Interviewer: An isoleucine, set on a strand among aromatic and acidic residues, marks this site on the DUF2690 domain-containing protein from Nonomuraea.

The target is: MSVRDIATGLVVAALLSGPHPAMAAAVEAPPCTGAGCFNKDPLTTGCDKDARPIAEVWFRDRLLQGYYSPSCKAKWATVIGAPLDRRIYVRTNNGSPLFENMVHHVAWTKMVDGTRPAEACFENTSVCARPTVGQALF

The starting nanobody is: QWQLVESGGGLVQAGGSLRLSCTASGFTVSSYVMGWYRQTAGNEREWVAFILEDGRTGYADSVKGRFTISRDNAKNTVYLQMNSLKPEDTAVYYCAAFRSSRGRIDHWGQGTPVTVSS

This is the structural model for those sequences.
């Protein structure tokens, strides 16, 4: 069992003398953005740190969600719950899907360009995460 | 320091009931997916139930209808009510916590043994 002390990462204060507040300018650059995040892992890039769910579907005791990272402008899918012998995927509206298997109770896909509409689904089904704003794509 | 402490395990006859508790310190249970897992000798840990950050719950098919997960935010505690117990439910029960955006288990408890006798 490990204890993790999270030292607040050093916010590099871009000291702009004059009109700009320094605290608004101290955000570190994302490790990738938009199309540059394609096929990269949201956890190892750190894009998951500001991620929020923007689409979901509940299916037989499992939750499939579409996530968005504003800093990375990237999207991916997660599933948690009862294991299912079936992959999940994420893809942009006209892009190649990225697949992931549910290992035990969870899976998360690599990222796609989050500046594009996307879908997150169970493979070989019509069961897809719906956006919270009422669109078929998120 | 983050810690999960399970309690409430023990010996019970088939058909009986137990309530397991998992109390967290160092973090708020409502900010995490909280789950129950169980393990028998020589096997991998098996998912049993979860409660999401927003309170929705899910169950493994083998326990659905018999087990209920719940959360008391004021006590920072998650419960597993186990009814209609079967010998097949005999295992060490573990509490775990992770965020739904990450999927990776951040913390495990020490486990509480449950034995269901025939």
């Amino acid at each position: 069992m490990s204890v993790r002390d999270i030292a607040t990462g050093l916010v590099v204060a871009a000291l702009l003398s004059g009109p700009h507040p320094a605290m608004a300018a101290a955000v570190e650059a994302p490790p990738c953005t938009g199309a540059g995040c394609f096929n990269k892992d949201p956890l190892t890039t750190g894009c998951d740190k500001d991620a929020r769910p923007i689409a979901e579907v509940w299916f037989r005791d499992r939750l499939l969600q579409g996530y968005y990272s504003p800093s990375c402008k990237a999207k991916w899918a997660t599933v948690i719950g009862a294991p299912l012998d079936r992959r999940i995927y994420v893809r942009t509206n006209n892009g190649s899907p990225l697949f992931e298997n549910m290992v035990h109770h969870v899976a998360w896909t690599k990222m796609v360009d989050g500046t594009r509409p996307a879908e997150a689904c169970f493979e070989n089904t019509s069961v897809c995460a719906r956006p919270t704003v009422g669109q078929a794509l998120f | 320091q983050w810690q999960l402490v399970e309690s409430g395990g023990g010996l019970v006859q088939a058909g009986g009931s137990l309530r397991l508790s998992c109390t967290a310190s160092g973090f708020t249970v409502s900010s995490y997916v909280m789950g129950w897992y169980r393990q028998t000798a020589g096997n991998e840990r098996e998912w049993v139930a979860f409660i999401l950050e927003d309170g929705r719950t899910g169950y493994a098919d083998s326990v659905k209808g018999r087990f209920t997960i719940s959360r008391d935010n004021a006590k920072n505690t998650v419960y597993l009510q186990m009814n209609s117990l079967k010998p097949e439910d005999t295992a060490v029960y573990y509490c775990a916590a992770f965020r739904s955006s990450r999927g990776r288990i951040d913390h495990w408890g020490q486990g509480t043994p449950v034995t269901v006798s025939s």

Designer: Every structure and binding outcome here is a computed estimate that experiments would have to confirm. Numbering is sequential along each chain, with no antibody scheme, and residues are the binder's unless I assign them to the target.

Interviewer: What comes of arginine 102 to tryptophan with arginine 104 to methionine, in CDR3?

Designer: Predicted binding is about level, so the starting design remains the incumbent, our best so far. Trp102 trades a salt bridge to target Asp48 for packing against target Asp48, Tyr67 and Trp76, while Met104 meets target Leu43. The binder shifts and sheds other packing, perhaps cancelling any benefit.

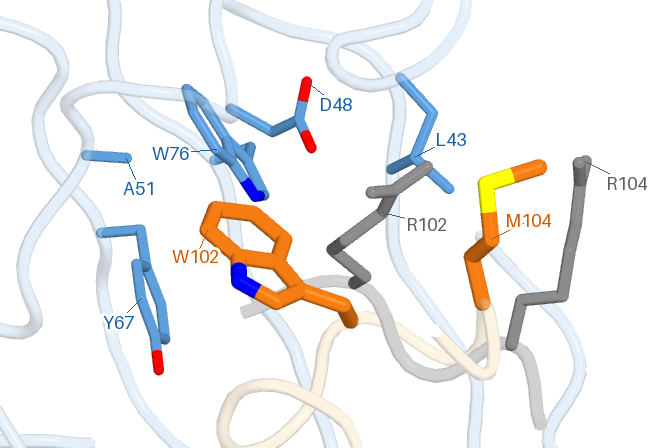
Arginine 102 to tryptophan and arginine 104 to methionine (old side chains gray, new orange), with target Leu43, Asp48, Tyr67 and Trp76 in blue. Only one of the repeated predictions is pictured each time, with dashes for its possible hydrogen bonds; the text follows the consensus of the predictions, so the two can differ.

Interviewer: And phenylalanine 98 to proline?

Designer: A predicted loss. The CDR3 ring covers target Ile80 and Val106, whereas the proline variant cannot be placed reliably. Lost packing or a distorted backbone could be responsible.

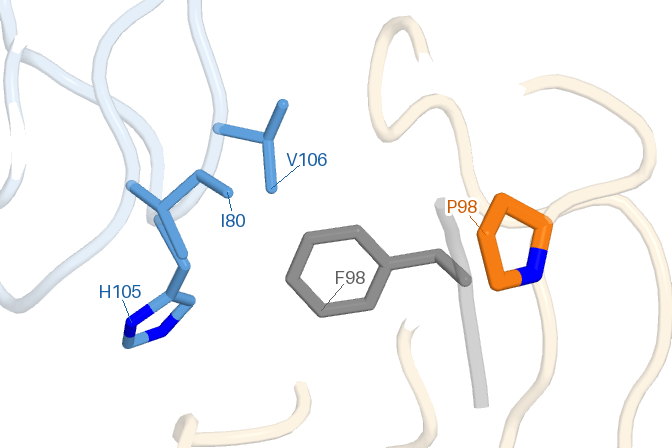
Phenylalanine 98 to proline, with target Ile80 and Val106.

Interviewer: In CDR2, leucine 52 to isoleucine with arginine 56 to tyrosine?

Designer: That comes out far behind in the prediction. Leu52 lies against target Leu63 and Ile80, and Arg56 pairs with target Glu56. The variant's placement is uncertain, and neither edit can be singled out.

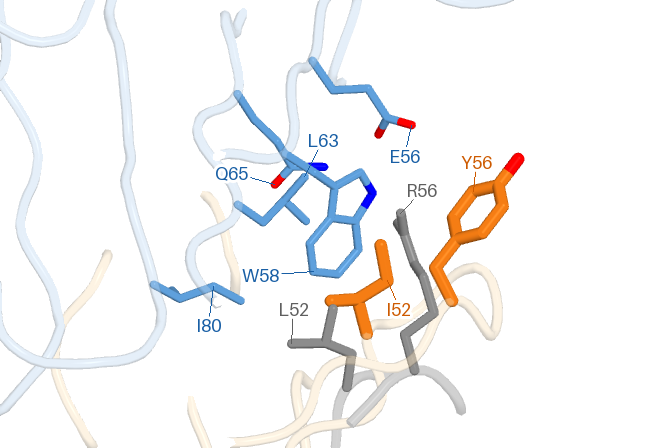
Leucine 52 to isoleucine and arginine 56 to tyrosine, with target Glu56, Leu63 and Ile80.

Interviewer: Glycine 103 to proline, in CDR3?

Designer: It is predicted to bind much more tightly and becomes the incumbent. Glycine only grazes target Val106 and Trp108; proline nestles against both, plus target Thr78, Ile80 and Ala107. Nearby, Ser101 gains a backbone hydrogen bond to target Trp76, and Arg102 and Arg104 settle against target Leu43. The ring probably fills a largely nonpolar hollow while stiffening the loop.

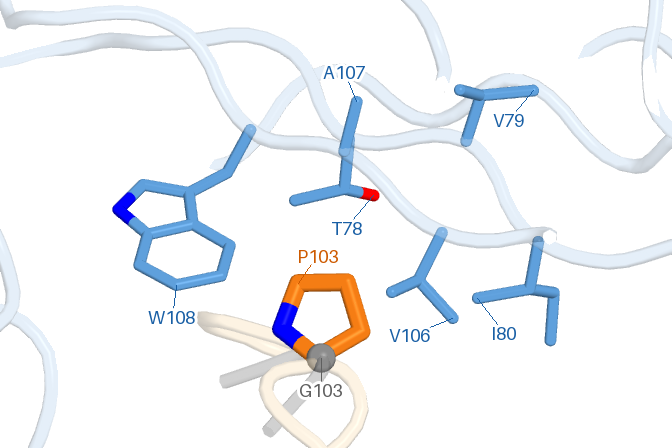
Glycine 103 to proline, with target Thr78, Ile80, Val106 and Trp108.

Interviewer: What about phenylalanine 98 to tyrosine?

Designer: The prediction hardly moves, and the incumbent stays. Either ring covers target Ile80 and Val106, so the hydroxyl seems merely tolerated.

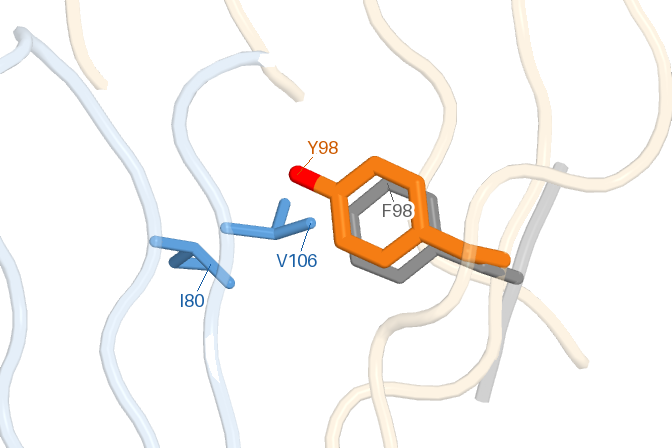
Phenylalanine 98 to tyrosine, with target Ile80 and Val106.

Interviewer: Serine 101 to phenylalanine?

Designer: Less likely to bind, by the model. Both touch target Tyr67, but hydrogen bonds to target Asp48 and Trp76 give way to a backbone bond with that tyrosine, and Pro103 leaves target Ile80. Despite new contacts elsewhere, a small polar residue appears to suit this loop better.

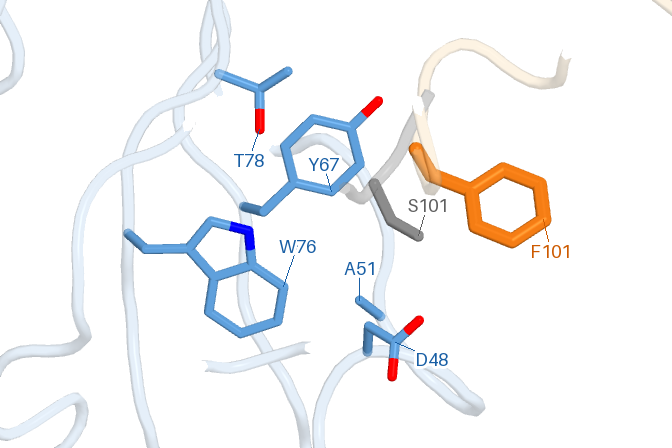
Serine 101 to phenylalanine, with target Asp48, Tyr67 and Trp76.

Interviewer: Phenylalanine 50 to histidine, in CDR2?

Designer: It is predicted to bind more weakly. Phenylalanine spans target Trp58, Ile80 and Gly81; the smaller, more polar ring holds only the isoleucine.

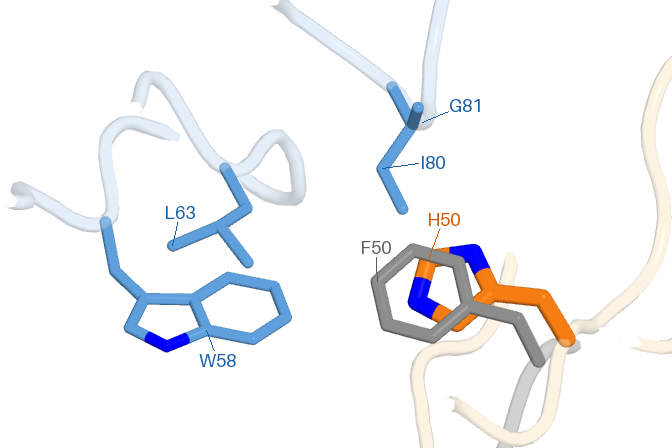
Phenylalanine 50 to histidine, with target Trp58, Ile80 and Gly81.

Interviewer: Phenylalanine 50 to isoleucine with arginine 56 to aspartate?

Designer: A large predicted loss, with no dependable placement. Removing the ring and reversing the charge facing target Glu56 could both contribute.

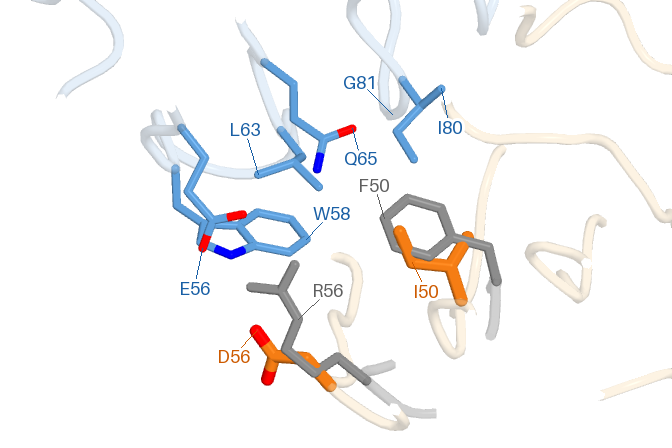
Phenylalanine 50 to isoleucine and arginine 56 to aspartate, with target Glu56, Trp58 and Ile80.

Interviewer: Phenylalanine 98 to tyrosine with arginine 104 to lysine?

Designer: The pair comes out ahead in the prediction and joins Pro103 in the incumbent. Tyr98 keeps the ring's contacts, Lys104 retains target Trp108 but releases target Leu43, and Ile105 now reaches target Val106. Since tyrosine alone is neutral, the gain presumably comes from lysine or the combination.

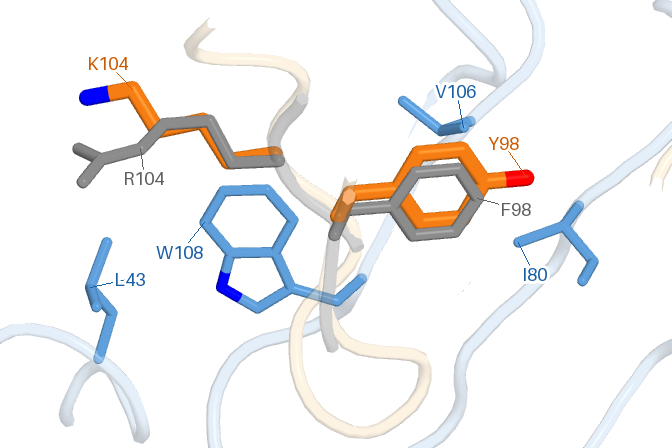
Phenylalanine 98 to tyrosine and arginine 104 to lysine, with target Leu43, Ile80, Val106 and Trp108.

Interviewer: How does arginine 56 to aspartate fare alone?

Designer: Binding is predicted to weaken. The salt bridge to target Glu56 disappears, and the short, acidic replacement finds no lasting partner.

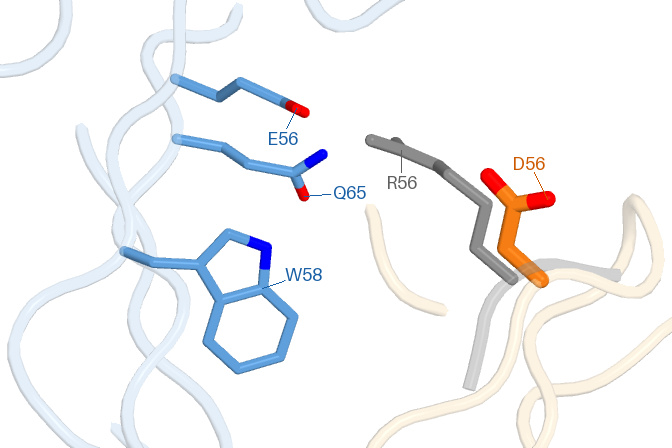
Arginine 56 to aspartate, with target Glu56 and Trp58.

Interviewer: Phenylalanine 50 to asparagine with serine 100 to alanine?

Designer: By the model, that is far less likely to bind. Asn50 merely brushes target Ile80 where the ring packs broadly, and Ala100 lacks the hydroxyl for serine's hydrogen bond to target Tyr67. Either loss could matter.

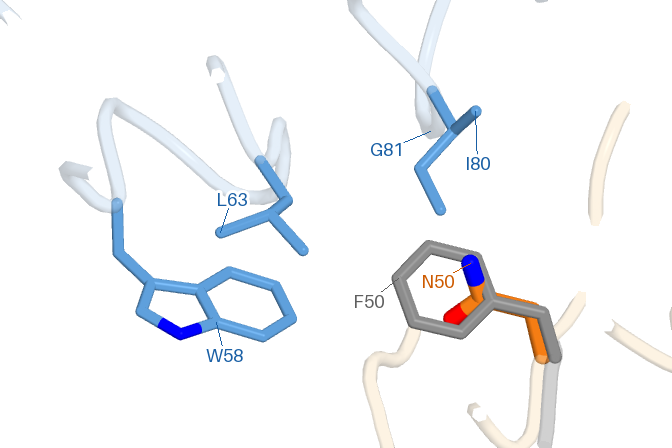
Phenylalanine 50 to asparagine, with target Trp58, Ile80 and Gly81.

Interviewer: Proline 103 to methionine?

Designer: The predicted loss is large. Methionine reaches most of the same target residues, but the binder shifts and its framework contacts rearrange. That suggests proline's compact shape and constrained backbone matter beyond simple greasiness.

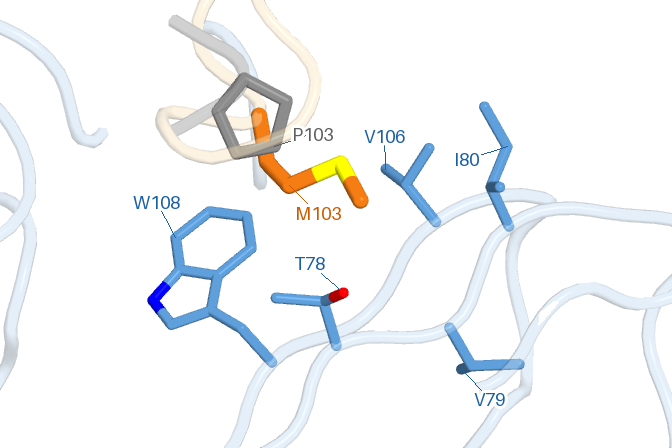
Proline 103 to methionine, with the old binder overlaid on the new pose, beside target Thr78, Ile80, Val106 and Trp108.

Interviewer: Arginine 99 to glutamine?

Designer: It falls behind in the prediction. Arg99 has no stable target partner; glutamine skims target Asp48, and Ile105 loses target Val106. These contacts offer no clear explanation.

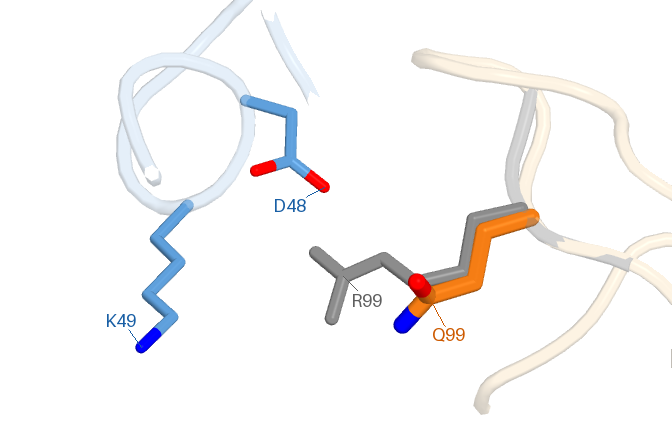
Arginine 99 to glutamine, with target Asp48 and Lys49.

Interviewer: Leucine 52 to isoleucine by itself?

Designer: A predicted gain, carried into the incumbent. Both isomers only graze target Leu63 and Ile80, with isoleucine also brushing target Trp58. Arg56 now lies against that tryptophan, Tyr59 gains a backbone hydrogen bond to target Asp61, and Ser101 switches its backbone bond from target Trp76 to target Tyr67, while some framework contacts go. The benefit may be indirect, with the branched side chain resettling CDR2.

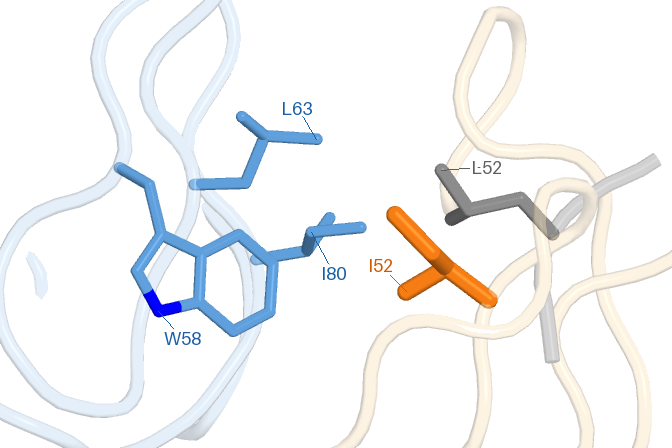
Leucine 52 to isoleucine, with target Trp58, Leu63 and Ile80.

Interviewer: Arginine 56 to glutamate with threonine 57 to alanine?

Designer: That variant is predicted to bind far more weakly. Glutamate packs and hydrogen-bonds with target Trp58, but puts negative charge beside target Glu56. Repulsion replacing a salt bridge is a plausible cause, though position 57, in light contact either way, may contribute.

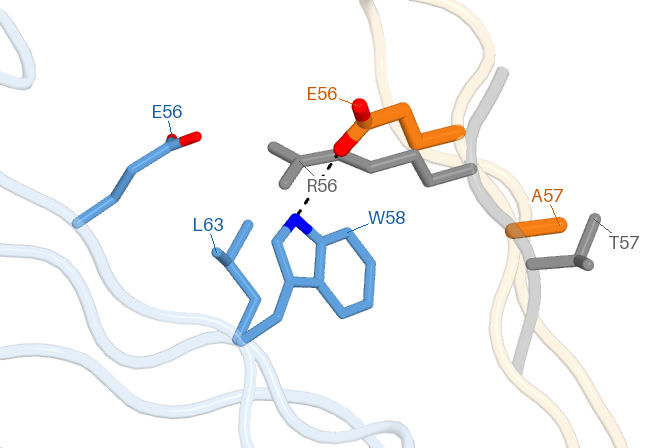
Arginine 56 to glutamate and threonine 57 to alanine, with target Glu56 and Trp58.

Interviewer: And phenylalanine 50 to isoleucine alone?

Designer: It comes out behind in the prediction. Isoleucine keeps target Ile80 and Gly81 but misses target Trp58, so being nonpolar seems insufficient without the ring's reach.

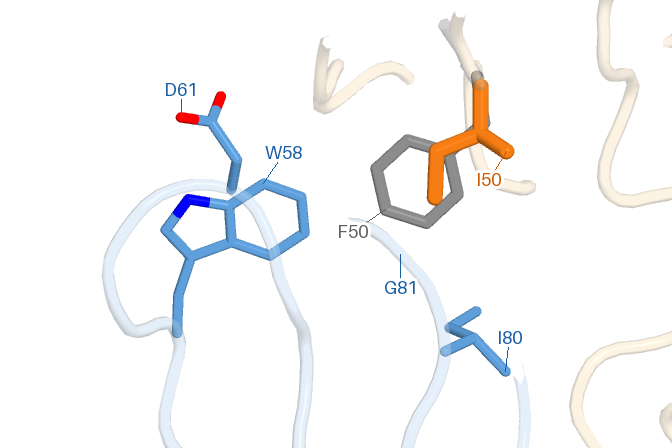
Phenylalanine 50 to isoleucine, with target Trp58, Ile80 and Gly81.

Interviewer: Serine 100 to proline with serine 101 to proline?

Designer: Much less likely to bind, by the model. Both hydrogen bonds to target Tyr67 vanish, although Pro101 rests against it and target Asp48. Arg102 also approaches the like-charged target Lys49. Prolines lack hydroxyls and backbone hydrogen-bond donors, and may bend this stretch unfavorably.

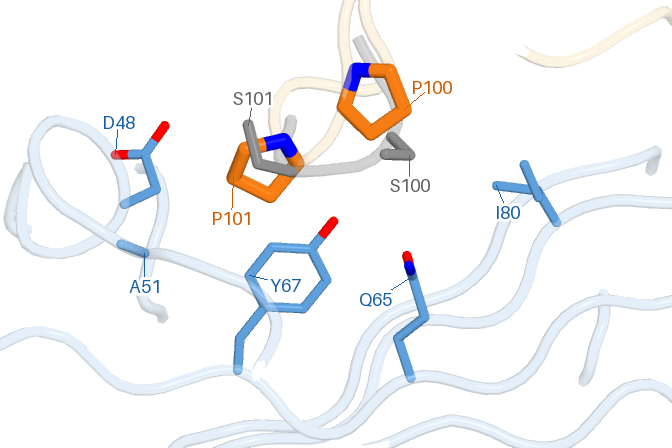
Serine 100 to proline and serine 101 to proline, with target Asp48 and Tyr67.

Interviewer: Arginine 56 to serine with tyrosine 59 to glutamate?

Designer: This brings a large predicted loss. Ser56 gives up target Glu56 and Trp58, while Glu59 loses the backbone bond to target Asp61, another acid. Their effects cannot be separated.

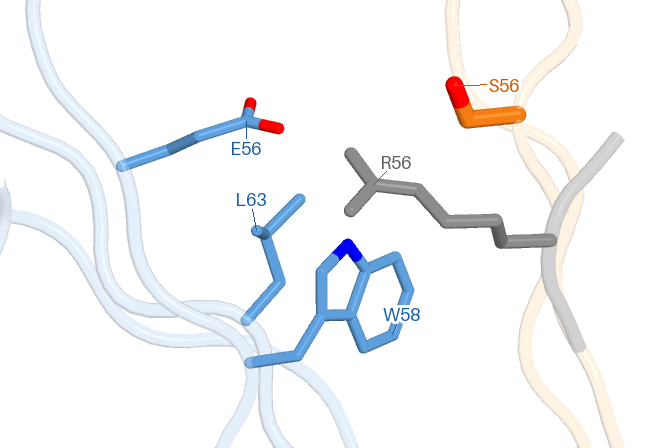
Arginine 56 to serine, with target Glu56 and Trp58.

Interviewer: Which design is best overall?

Designer: The incumbent combining leucine 52 to isoleucine, phenylalanine 98 to tyrosine, glycine 103 to proline and arginine 104 to lysine. It is predicted to bind much more tightly than the start, with a confidently modelled interface.

Its sequence is: QWQLVESGGGLVQAGGSLRLSCTASGFTVSSYVMGWYRQTAGNEREWVAFIIEDGRTGYADSVKGRFTISRDNAKNTVYLQMNSLKPEDTAVYYCAAYRSSRPKIDHWGQGTPVTVSS

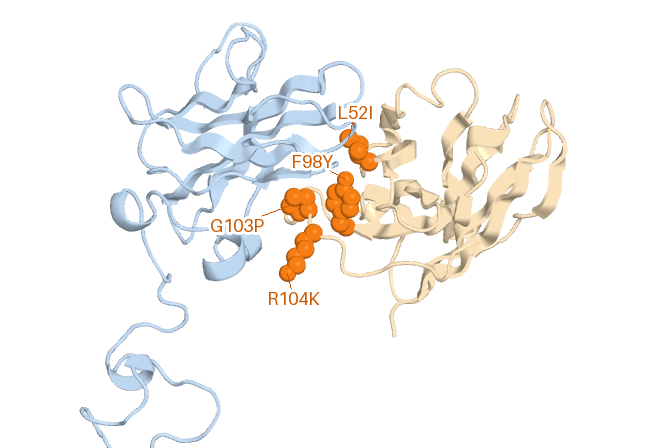
The whole final complex, target pale blue and binder pale orange, with side chains that differ from the start as orange spheres.

Interviewer: What does this target want from a binder?

Designer: In CDR3, the predictions favor Pro103 against target Val106 and Trp108, an aromatic ring at 98 over target Ile80, and small hydrogen-bonding residues at 100 and 101 beside target Tyr67. In CDR2, they favor Phe50 spanning target Trp58 and Ile80, and a long, positive Arg56 facing target Glu56. Ile52, Arg99 and Lys104 alongside Tyr98 are preferred for less obvious reasons. Framework Tyr37 and Trp47 meet target His105, and Lys64 pairs with target Asp61, though no variant tests them.

The predictions argue against acids at 56, smaller or more polar side chains at 50, a bulky ring at 101 and flexible residues at 103. They favor proline only selectively: it suits 103, but is best avoided at 98 or at 100 and 101 together.